Researcher: The target is DNA gyrase/topoisomerase IV subunit A from Rhodococcus, possibly just one domain of it.

Target sequence: MTSDQEQRLAILEAVQWAVDHPLDLVRIATDSDTESDAVSAIMRQSGLTEWQSEFCLSMPFRRLMRKNREQLAAELREVRKSMGQD

Starting nanobody, numbered sequentially along the chain: QVQLQESGGGTVQPGGSLKLSCSAAPELISNIIIMGWFRQAPGQEREFVAGIFWKSGYTYYADSVKGRFTISRDNAMNAVYLQMNSVKAEDTAVYYCAAAVVIENGGLFTYFEYWGQGTQVTVSS

The two are predicted to dock like this:
């Protein structure tokens, strides 16, 4: 089941993991021979789905900056509230 | 001007095939992470159907369409396609093309912000 709000939530959760684990993400990328290997490693460490893990590799690197944490938390809360999740 | 434009909708018999197209304005392309298809049947919430990561070509699908629908891209035409095979009555809906983009100002973490007008797909005998 994947509404557009569920897709938004899934993207925000991928960003949240990446912001919380920037060194792990970079290490995975530099240690992997292929995108498939990197995606699999992200999945194992994060519990994210395959496409969410692909998103972690595709998003702009600047999204990892610490300054984004408060806005990210606010957007997660907003999306969860709109979907009836707190 | 229109940022995303769908085409290819129509009436198709159960078990049949139909191909939808979506073209993206050139100015949008540089910021796209994912292009995707959503659909909405009367009285229901709009639901995700399929997505493609623009740069890598990685594709993913809602469980309800896996094995029946295929999303693809044409980089030269700035287009994405949805090949619908083995269609069922449940596939009747308005299909929307959408793009998830990086926005530098404001909505830092927004995703599917750009939407086409929609194209009707009707599965009937």
């Amino acid at each position: 089941m994947t509404s557009d709000q569920e897709q938004r939530l899934a993207i925000l959760e991928a960003v949240q993991w990446a912001v919380d684990h920037p060194l792990d993400l970079v290490r995975i990328a530099t240690d992997s021979d292929t995108e498939s290997d990197a995606v699999s490693a992200i999945m194992r460490q994060s519990g994210l789905t395959e496409w969410q893990s692909e998103f972690c590799l595709s998003m702009p690197f600047r999204r990892l900056m610490r300054k984004n944490r408060e806005q990210l938390a606010a957007e997660l809360r907003e999306v969860r509230k709109s979907m009836g999740q707190d | 001007q229109v940022q995303l434009q769908e085409s290819g909708g129509g009436t198709v018999q159960p078990g049949g095939s139909l191909k939808l197209s979506c073209s993206a304005a050139p100015e949008l392309i540089s910021n796209i992470i994912i292009m995707g298809w959503f659909r909405q049947a009367p009285g229901q919430e709009r639901e995700f159907v399929a997505g493609i990561f623009w740069k890598s070509g990685y594709t993913y699908y809602a469980d309800s369409v896996k094995g029946r629908f295929t999303i693809s891209r044409d980089n030269a035409m700035n287009a994405v396609y949805l090949q619908m095979n083995s269609v069922k009555a449940e596939d009747t809906a308005v299909y929307y093309c959408a793009a998830a983009v990086v926005i530098e100002n404001g909505g830092l973490f927004t995703y599917f912000e750009y939407w086409g007008q929609g194209t009707q797909v009707t599965v009937s005998s």

Modeller: Every structure and outcome here is computed, and none has been confirmed by experiment.

Researcher: What happens with I103T and F109P, both in CDR3?

Modeller: Predicted binding is about the same, so the starting design remains the template, the best design so far. Binder Phe109 lies against target Leu12, Val15, Arg63, Asn68, Gln71, Leu72 and Glu75, whereas proline holds no steady contact. Thr103 only grazes target Arg63. New contacts from binder Arg46 to target Asp4 and binder Phe112 to target Ile11 may offset the loss.

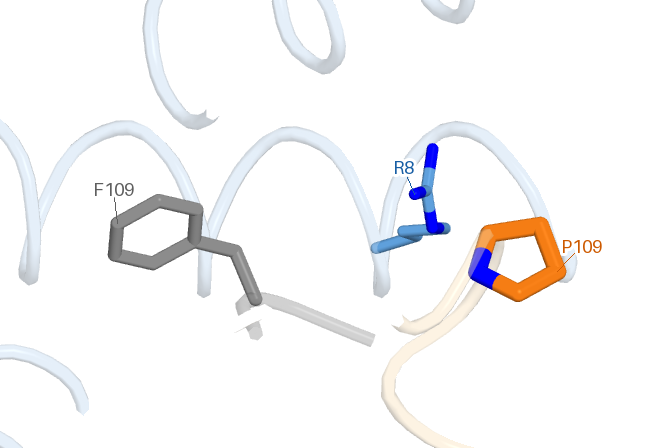
F109P near target Arg8, with the old binder laid onto the new pose, the old side chain gray, the new one orange and target residues blue. Dashes in these pictures mark polar contacts in a single prediction; the text goes by what most predictions agree on, which may be fewer bonds.

Researcher: How about Y60V in CDR2 with L108R in CDR3?

Modeller: That variant is predicted to bind far worse. In the template, Tyr60 rests on target Trp51, while Leu108 touches target Asn68 and Gln71 and makes a backbone hydrogen bond to Arg63. The variant has no reliable pose, so I can only infer that valine is too short or that arginine is repelled by target Arg63.

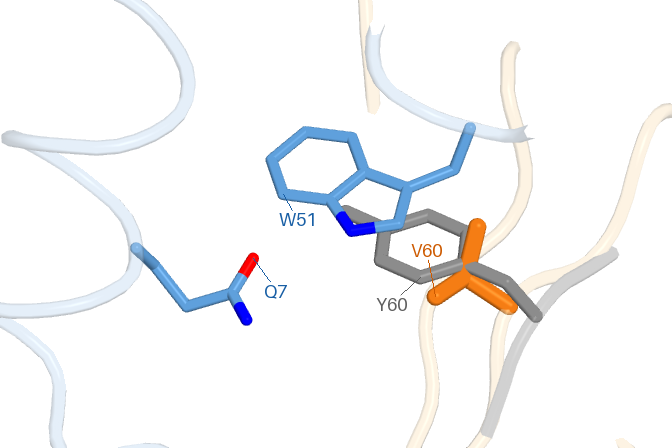
Y60V laid onto the template's pose, with target Gln7 and Trp51.

Researcher: And F53K in CDR2, plus F112Y and E113P in CDR3?

Modeller: Computed binding goes down sharply, and the placement becomes uncertain. Binder Phe53 normally covers target Trp51, Glu54, Phe55 and Ser58, a partly aromatic patch that probably suits a ring better than a charged chain. Binder Phe112 and Glu113 have little or no contact, but their mutations could also contribute.

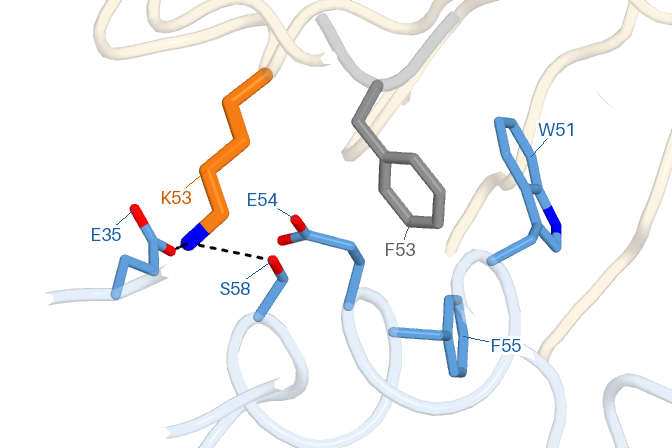
F53K with target Glu35, Trp51, Glu54, Phe55 and Ser58.

Researcher: What do I33L in CDR1 and Y111H in CDR3 do?

Modeller: They come out level with the template, which stays. Leu33 keeps isoleucine's contact with target Phe55 and adds Ser58. His111 retains target Ile11 but gives up tyrosine's contacts with Gln7 and Arg8. Elsewhere, binder Glu104 gains a salt bridge to target Arg63 and binder Phe53 leaves target Trp51, so gains and losses may cancel.

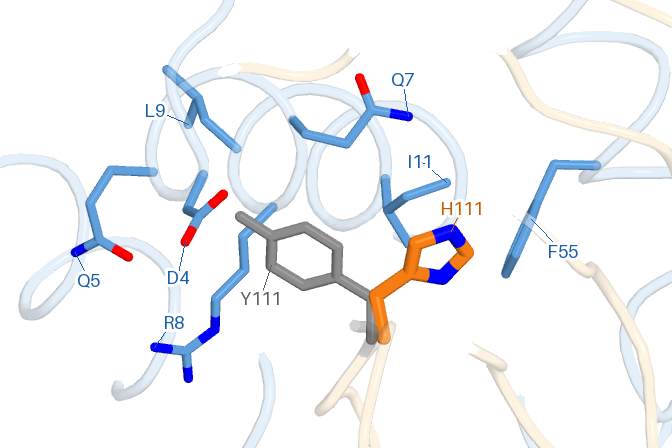
Y111H with target residues including Gln7, Arg8 and Ile11.

Researcher: What about V102G and F112L in CDR3?

Modeller: The pair is disfavored by the calculation. Binder Val102 sits against target Pro60, and Phe112 brushes target Gln7 and Ile11. No dependable pose emerges, but glycine removes the side chain meeting Pro60 and may also loosen the loop.

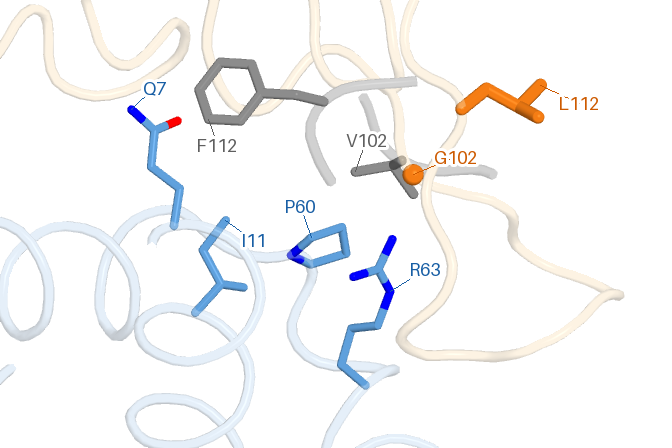
V102G and F112L with target Gln7, Ile11, Pro60 and Arg63.

Researcher: Suppose F53Y is paired with T110K in CDR3?

Modeller: This falls far behind in the prediction, without a trustworthy pose. Tyrosine adds only a hydroxyl to binder Phe53, but burying it near target Trp51 and Phe55 could be costly. Binder Thr110 just skims target Glu75, and lysine's share of the loss is unknown.

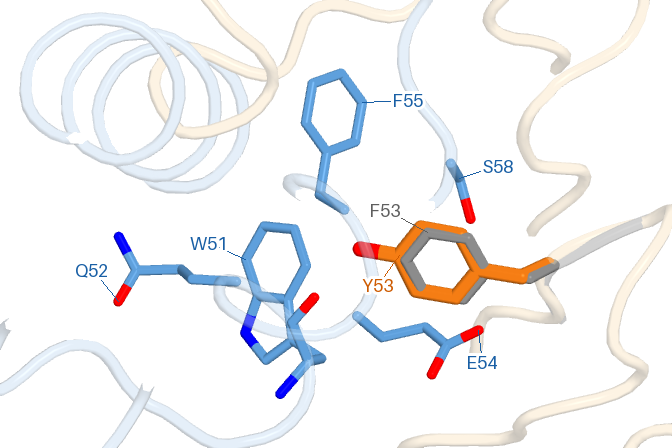
F53Y laid onto the template's pose, with target Trp51, Glu54, Phe55 and Ser58.

Researcher: How do I34N in CDR1, F53R and A100S in CDR3 fare?

Modeller: They are predicted to diminish binding greatly. Binder Ile34 and Phe53 both lean on target Phe55, while Ala100 has no steady contact. The new pose is unresolved, though making both partners of Phe55 polar plausibly spoils a hydrophobic cluster.

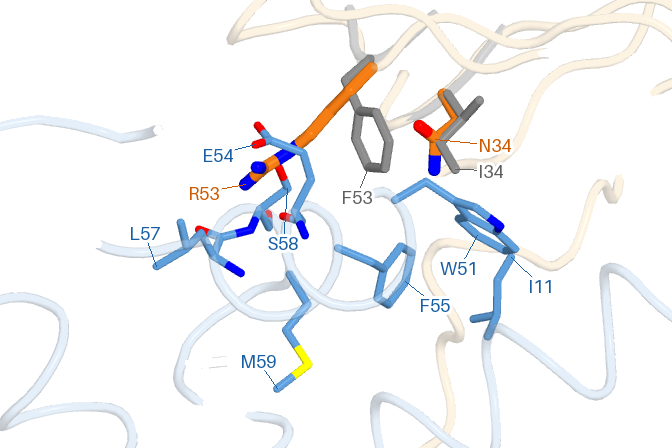
F53R and I34N laid onto the template's pose, with target residues including Trp51, Glu54 and Phe55.

Researcher: What if E104D joins I103T and F109P in CDR3?

Modeller: Computed binding hardly moves, and the template is unchanged. Binder positions 103 and 104, previously without steady contacts, now make backbone hydrogen bonds to target Arg63 and Arg62, respectively. Pro109 meets target Phe55 and Arg63 in place of phenylalanine's broad patch, and binder Leu108 loses its bond to Arg63. The loop seems to trade one arrangement for a comparable one.

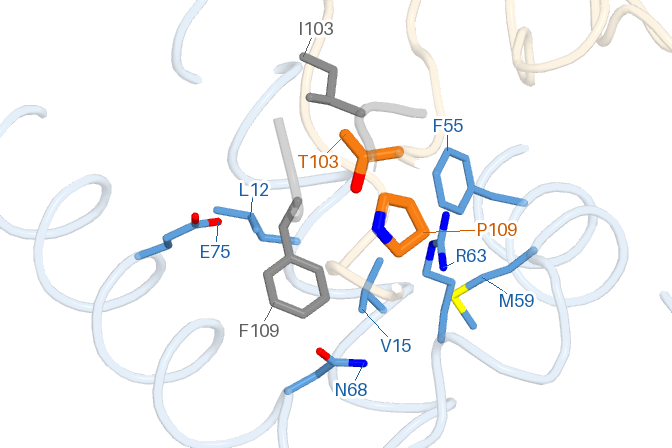
F109P and I103T with target residues including Val15, Phe55 and Arg63.

Researcher: And F53Y alongside L108M?

Modeller: The calculation strongly disfavors it and settles on no pose. Methionine might disturb binder Leu108's fit against target Asn68 and Gln71. Still, both variants with Tyr53 fall far behind despite different partners, which suggests that the surface around target Trp51 and Phe55 prefers an unmodified phenyl ring.

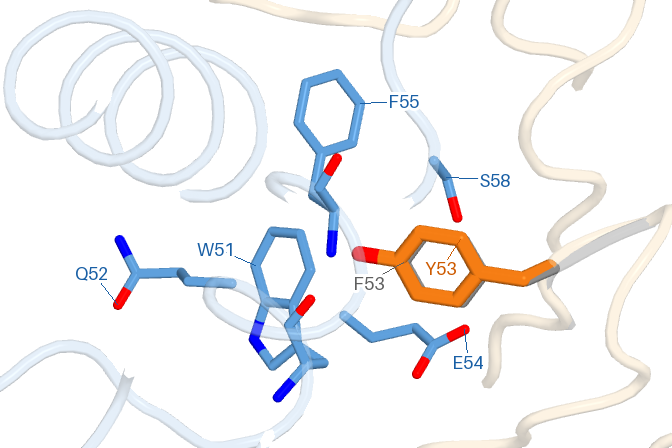
F53Y laid onto the template's pose, beside target Trp51, Gln52, Glu54, Phe55 and Ser58.

Researcher: Where do S56R and Y58T in CDR2 land?

Modeller: Behind the template in the prediction. Binder Ser56 hydrogen-bonds to target Glu54, while Tyr58 bonds to target Glu50 and lies along Trp51 and Glu54. Arginine looks complementary to these acids, but may be too long for serine's place. With the pose uncertain, that remains a guess.

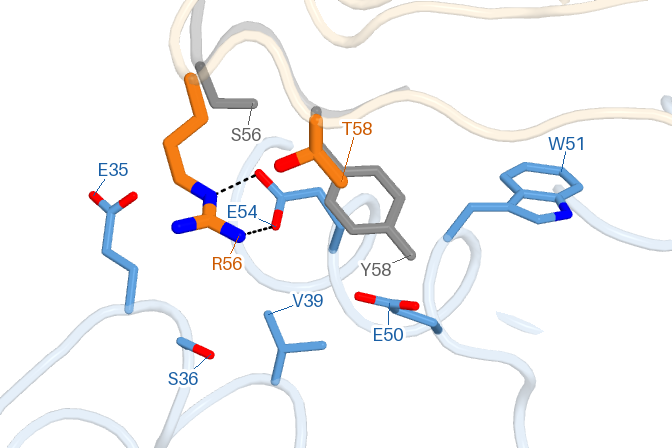
S56R and Y58T with target residues including Glu50, Trp51 and Glu54.

Researcher: What is the effect of I33T with Y60N?

Modeller: Computed binding goes down. Binder Ile33 and Tyr60 contact target Phe55 and Trp51, respectively. There is no firm pose to inspect, but smaller polar side chains would probably cover those aromatic rings less well.

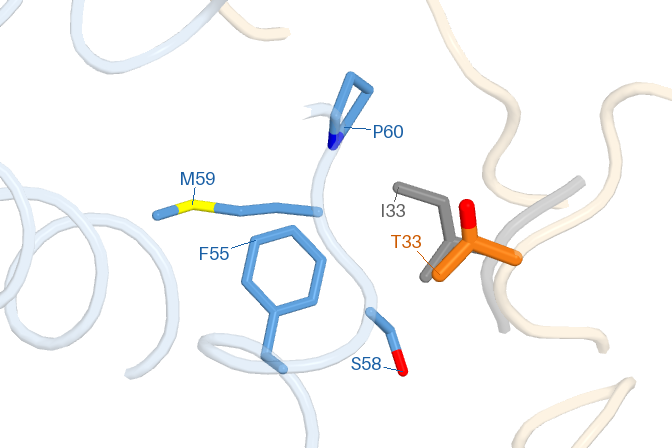
I33T with target Phe55, Ser58, Met59 and Pro60.

Researcher: How about V102S, G106A and Y111D in CDR3?

Modeller: The variant is predicted to bind much worse and cannot be placed reliably. Serine replaces the nonpolar valine against target Pro60, and aspartate removes the ring against target Gln7, Arg8 and Ile11. Binder Gly106 has no steady contact, though alanine could restrict the loop. Any of these might be responsible.

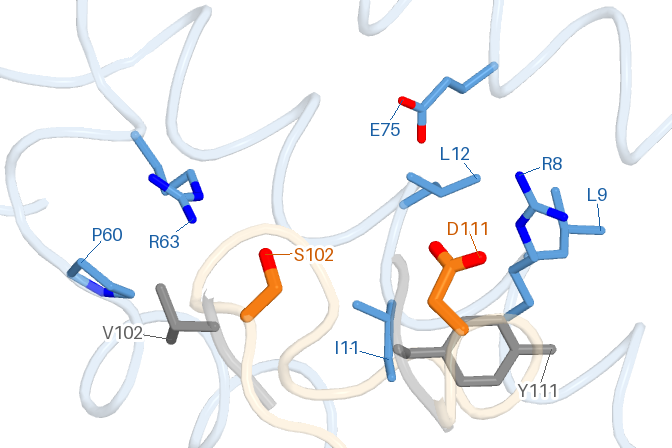
Y111D and V102S laid onto the template's pose, with target residues including Arg8, Ile11 and Pro60.

Researcher: What do L108I and F109Y give?

Modeller: Essentially no change in predicted binding, so neither is kept. Ile108 still touches target Gln71 but loses Asn68 and the backbone bond to Arg63. Tyr109 preserves most of phenylalanine's contacts, including target Leu12, Val15 and Leu72. Similar shapes appear to be tolerated here.

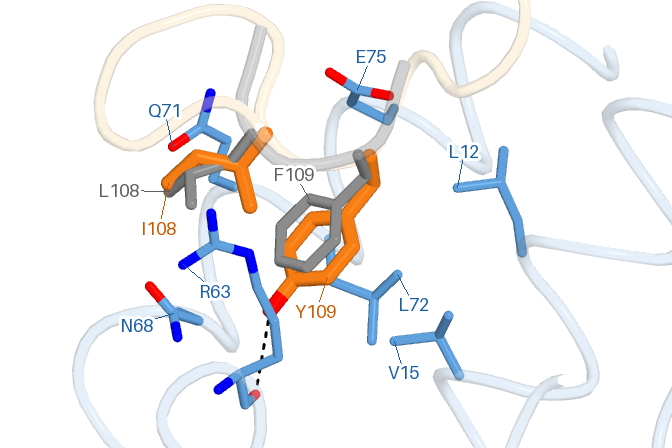
F109Y and L108I with target residues including Leu12, Val15, Arg63 and Gln71.

Researcher: And Y58R with Y111L?

Modeller: These are predicted to diminish binding. One binder tyrosine is lost from target Glu50, Trp51 and Glu54, the other from target Gln7, Arg8 and Ile11. Without a credible pose, the contacts cannot tell which replacement matters.

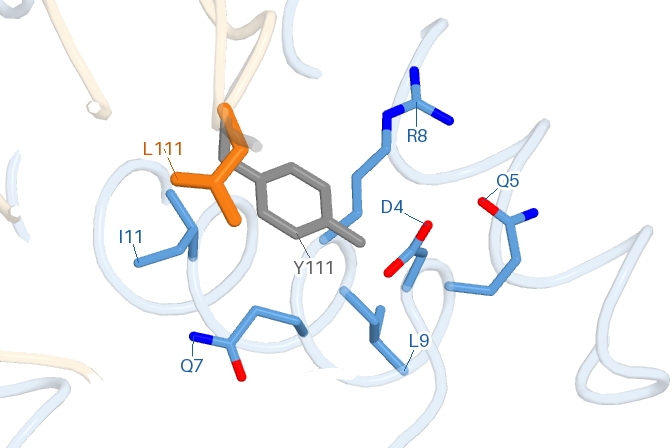
Y111L with target residues including Asp4, Gln7, Arg8 and Ile11.

Researcher: What happens with Y58S, A100L and F109P?

Modeller: They are predicted to boost binding greatly, and this variant becomes the template. The pose shifts. Ser58 hydrogen-bonds to target Glu54, replacing tyrosine's bond to Glu50. Leu100 reaches target Ile11 and Phe55, where alanine had no steady contact, and Pro109 settles against target Met59. Binder Gly106 and Gly107 gain backbone hydrogen bonds to target Asn68 and Arg63. Leucine plausibly fills a hydrophobic gap while the loop rearranges. F109P also appears in variants that merely tie, so the credit belongs to the combination.

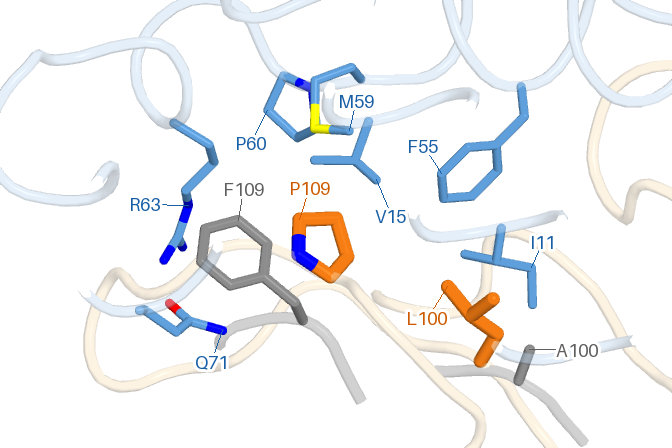
F109P and A100L with target residues including Ile11, Phe55, Met59 and Arg63.

Researcher: On that template, what about T110A and Y111E?

Modeller: The variant comes out behind in the prediction. Binder Thr110 now lies against target Leu12 and Val15 and hydrogen-bonds to Glu75. Alanine touches Ile11 and Leu12 but cannot make that bond. Glu111 keeps only target Arg8, losing tyrosine's hydrogen bonds to Asp4 and its contacts with Gln7 and Ile11. The missing threonine hydroxyl or an acid near Asp4 could explain the drop.

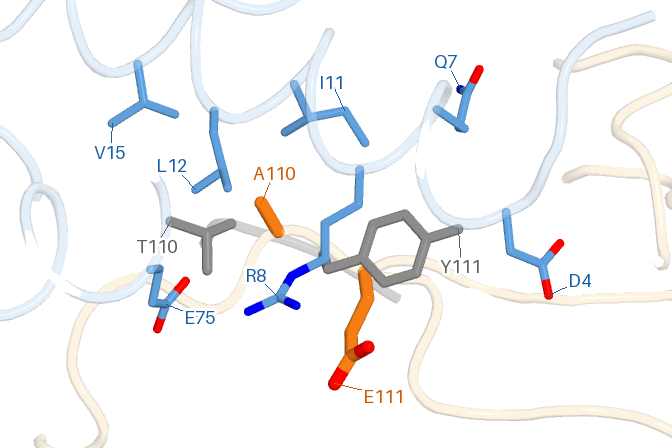
T110A and Y111E with target residues including Asp4, Arg8, Leu12 and Glu75.

Researcher: How do Y60K, G106D and Y111P compare?

Modeller: Computed binding drops steeply, leaving no convincing pose. In the template, Tyr60 bonds to target Gln7 and rests on Trp51, Gly106 bonds through its backbone to target Arg63 and Asn68, and Tyr111 bonds to target Asp4. Lysine removes the ring at Trp51, while aspartate and proline may distort CDR3.

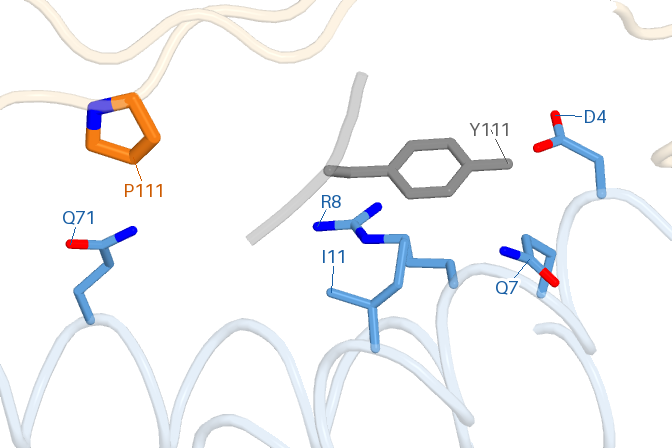
Y111P laid onto the template's pose, with target residues including Asp4, Gln7, Arg8 and Ile11.

Researcher: What about I103V and Y111K?

Modeller: This pair is favored by the calculation and carries forward into the template. Val103 keeps isoleucine's backbone hydrogen bond to target Arg63. Lys111 gives up tyrosine's bonds to target Asp4 and lies against Arg8, close to a like charge. These contacts do not explain the gain.

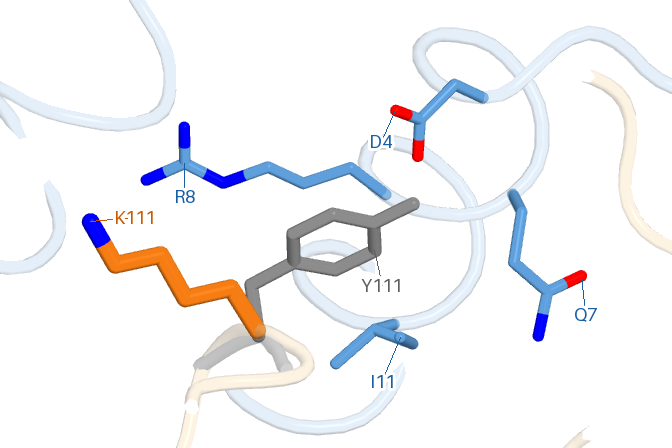
Y111K with target Asp4, Gln7, Arg8 and Ile11.

Researcher: And Y60H with F112Y?

Modeller: The variant is predicted to bind better, so both mutations are kept. His60 loses the hydrogen bond to target Gln7 but keeps a ring against Trp51, and Tyr112 stays on target Ile11. Binder Thr110 gains a backbone hydrogen bond to target Arg8, and binder Lys111's charge is no longer close to that arginine. Those adjustments may account for the gain, though neither mutation is isolated.

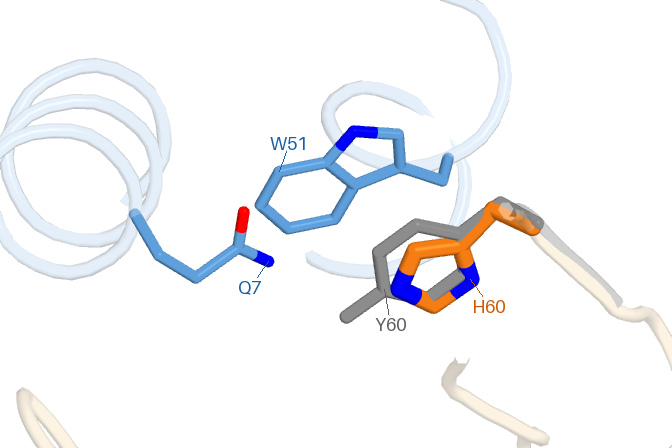
Y60H with target Gln7 and Trp51.

Researcher: Which design is best overall?

Modeller: That one, carrying Y58S, Y60H, A100L, I103V, F109P, Y111K and F112Y. It is predicted to bind far better than the start, with a confidently modelled interface.

Final sequence: QVQLQESGGGTVQPGGSLKLSCSAAPELISNIIIMGWFRQAPGQEREFVAGIFWKSGSTHYADSVKGRFTISRDNAMNAVYLQMNSVKAEDTAVYYCAALVVVENGGLPTKYEYWGQGTQVTVSS

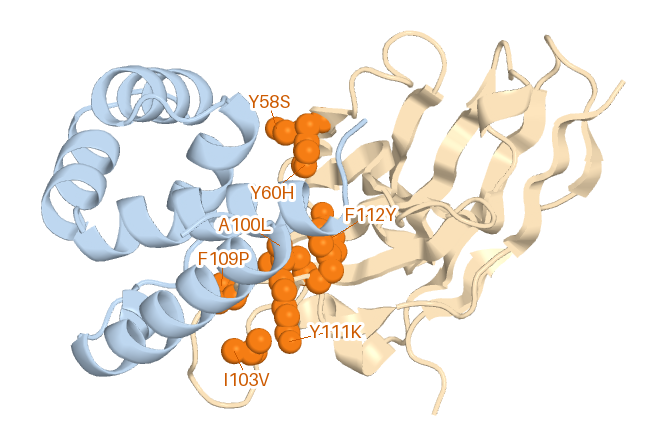
The whole final complex, with the target pale blue, the binder pale orange and side chains that differ from the start as orange spheres.

Researcher: What does this target want from a binder?

Modeller: The predictions favor nonpolar cover for target Phe55 and Ile11, supplied by binder Ile33, Ile34, Phe53, Leu100, Pro109 and the ring of Tyr112. Target Trp51 appears to want rings, with Phe53 and histidine or tyrosine at binder position 60. Binder Ser56 and Ser58 offer small hydrogen-bonding side chains to target Glu54.

In CDR3, the favored design places Val102 on target Pro60, Leu108 on target Val15 and Val19, and Thr110's hydroxyl at target Glu75. The backbone of binder Val103, Gly106 and Gly107 holds target Arg63 and Asn68. In the framework, Arg46 forms a salt bridge with target Asp4, and Phe48 pairs its backbone with target Thr2, though neither position is varied here.

The predictions argue against lysine, arginine or tyrosine at binder position 53, losing the ring at 60, glycine or serine at 102, replacing Gly106, and an acid at 111. Every variant combines mutations, so each of these preferences is an inference.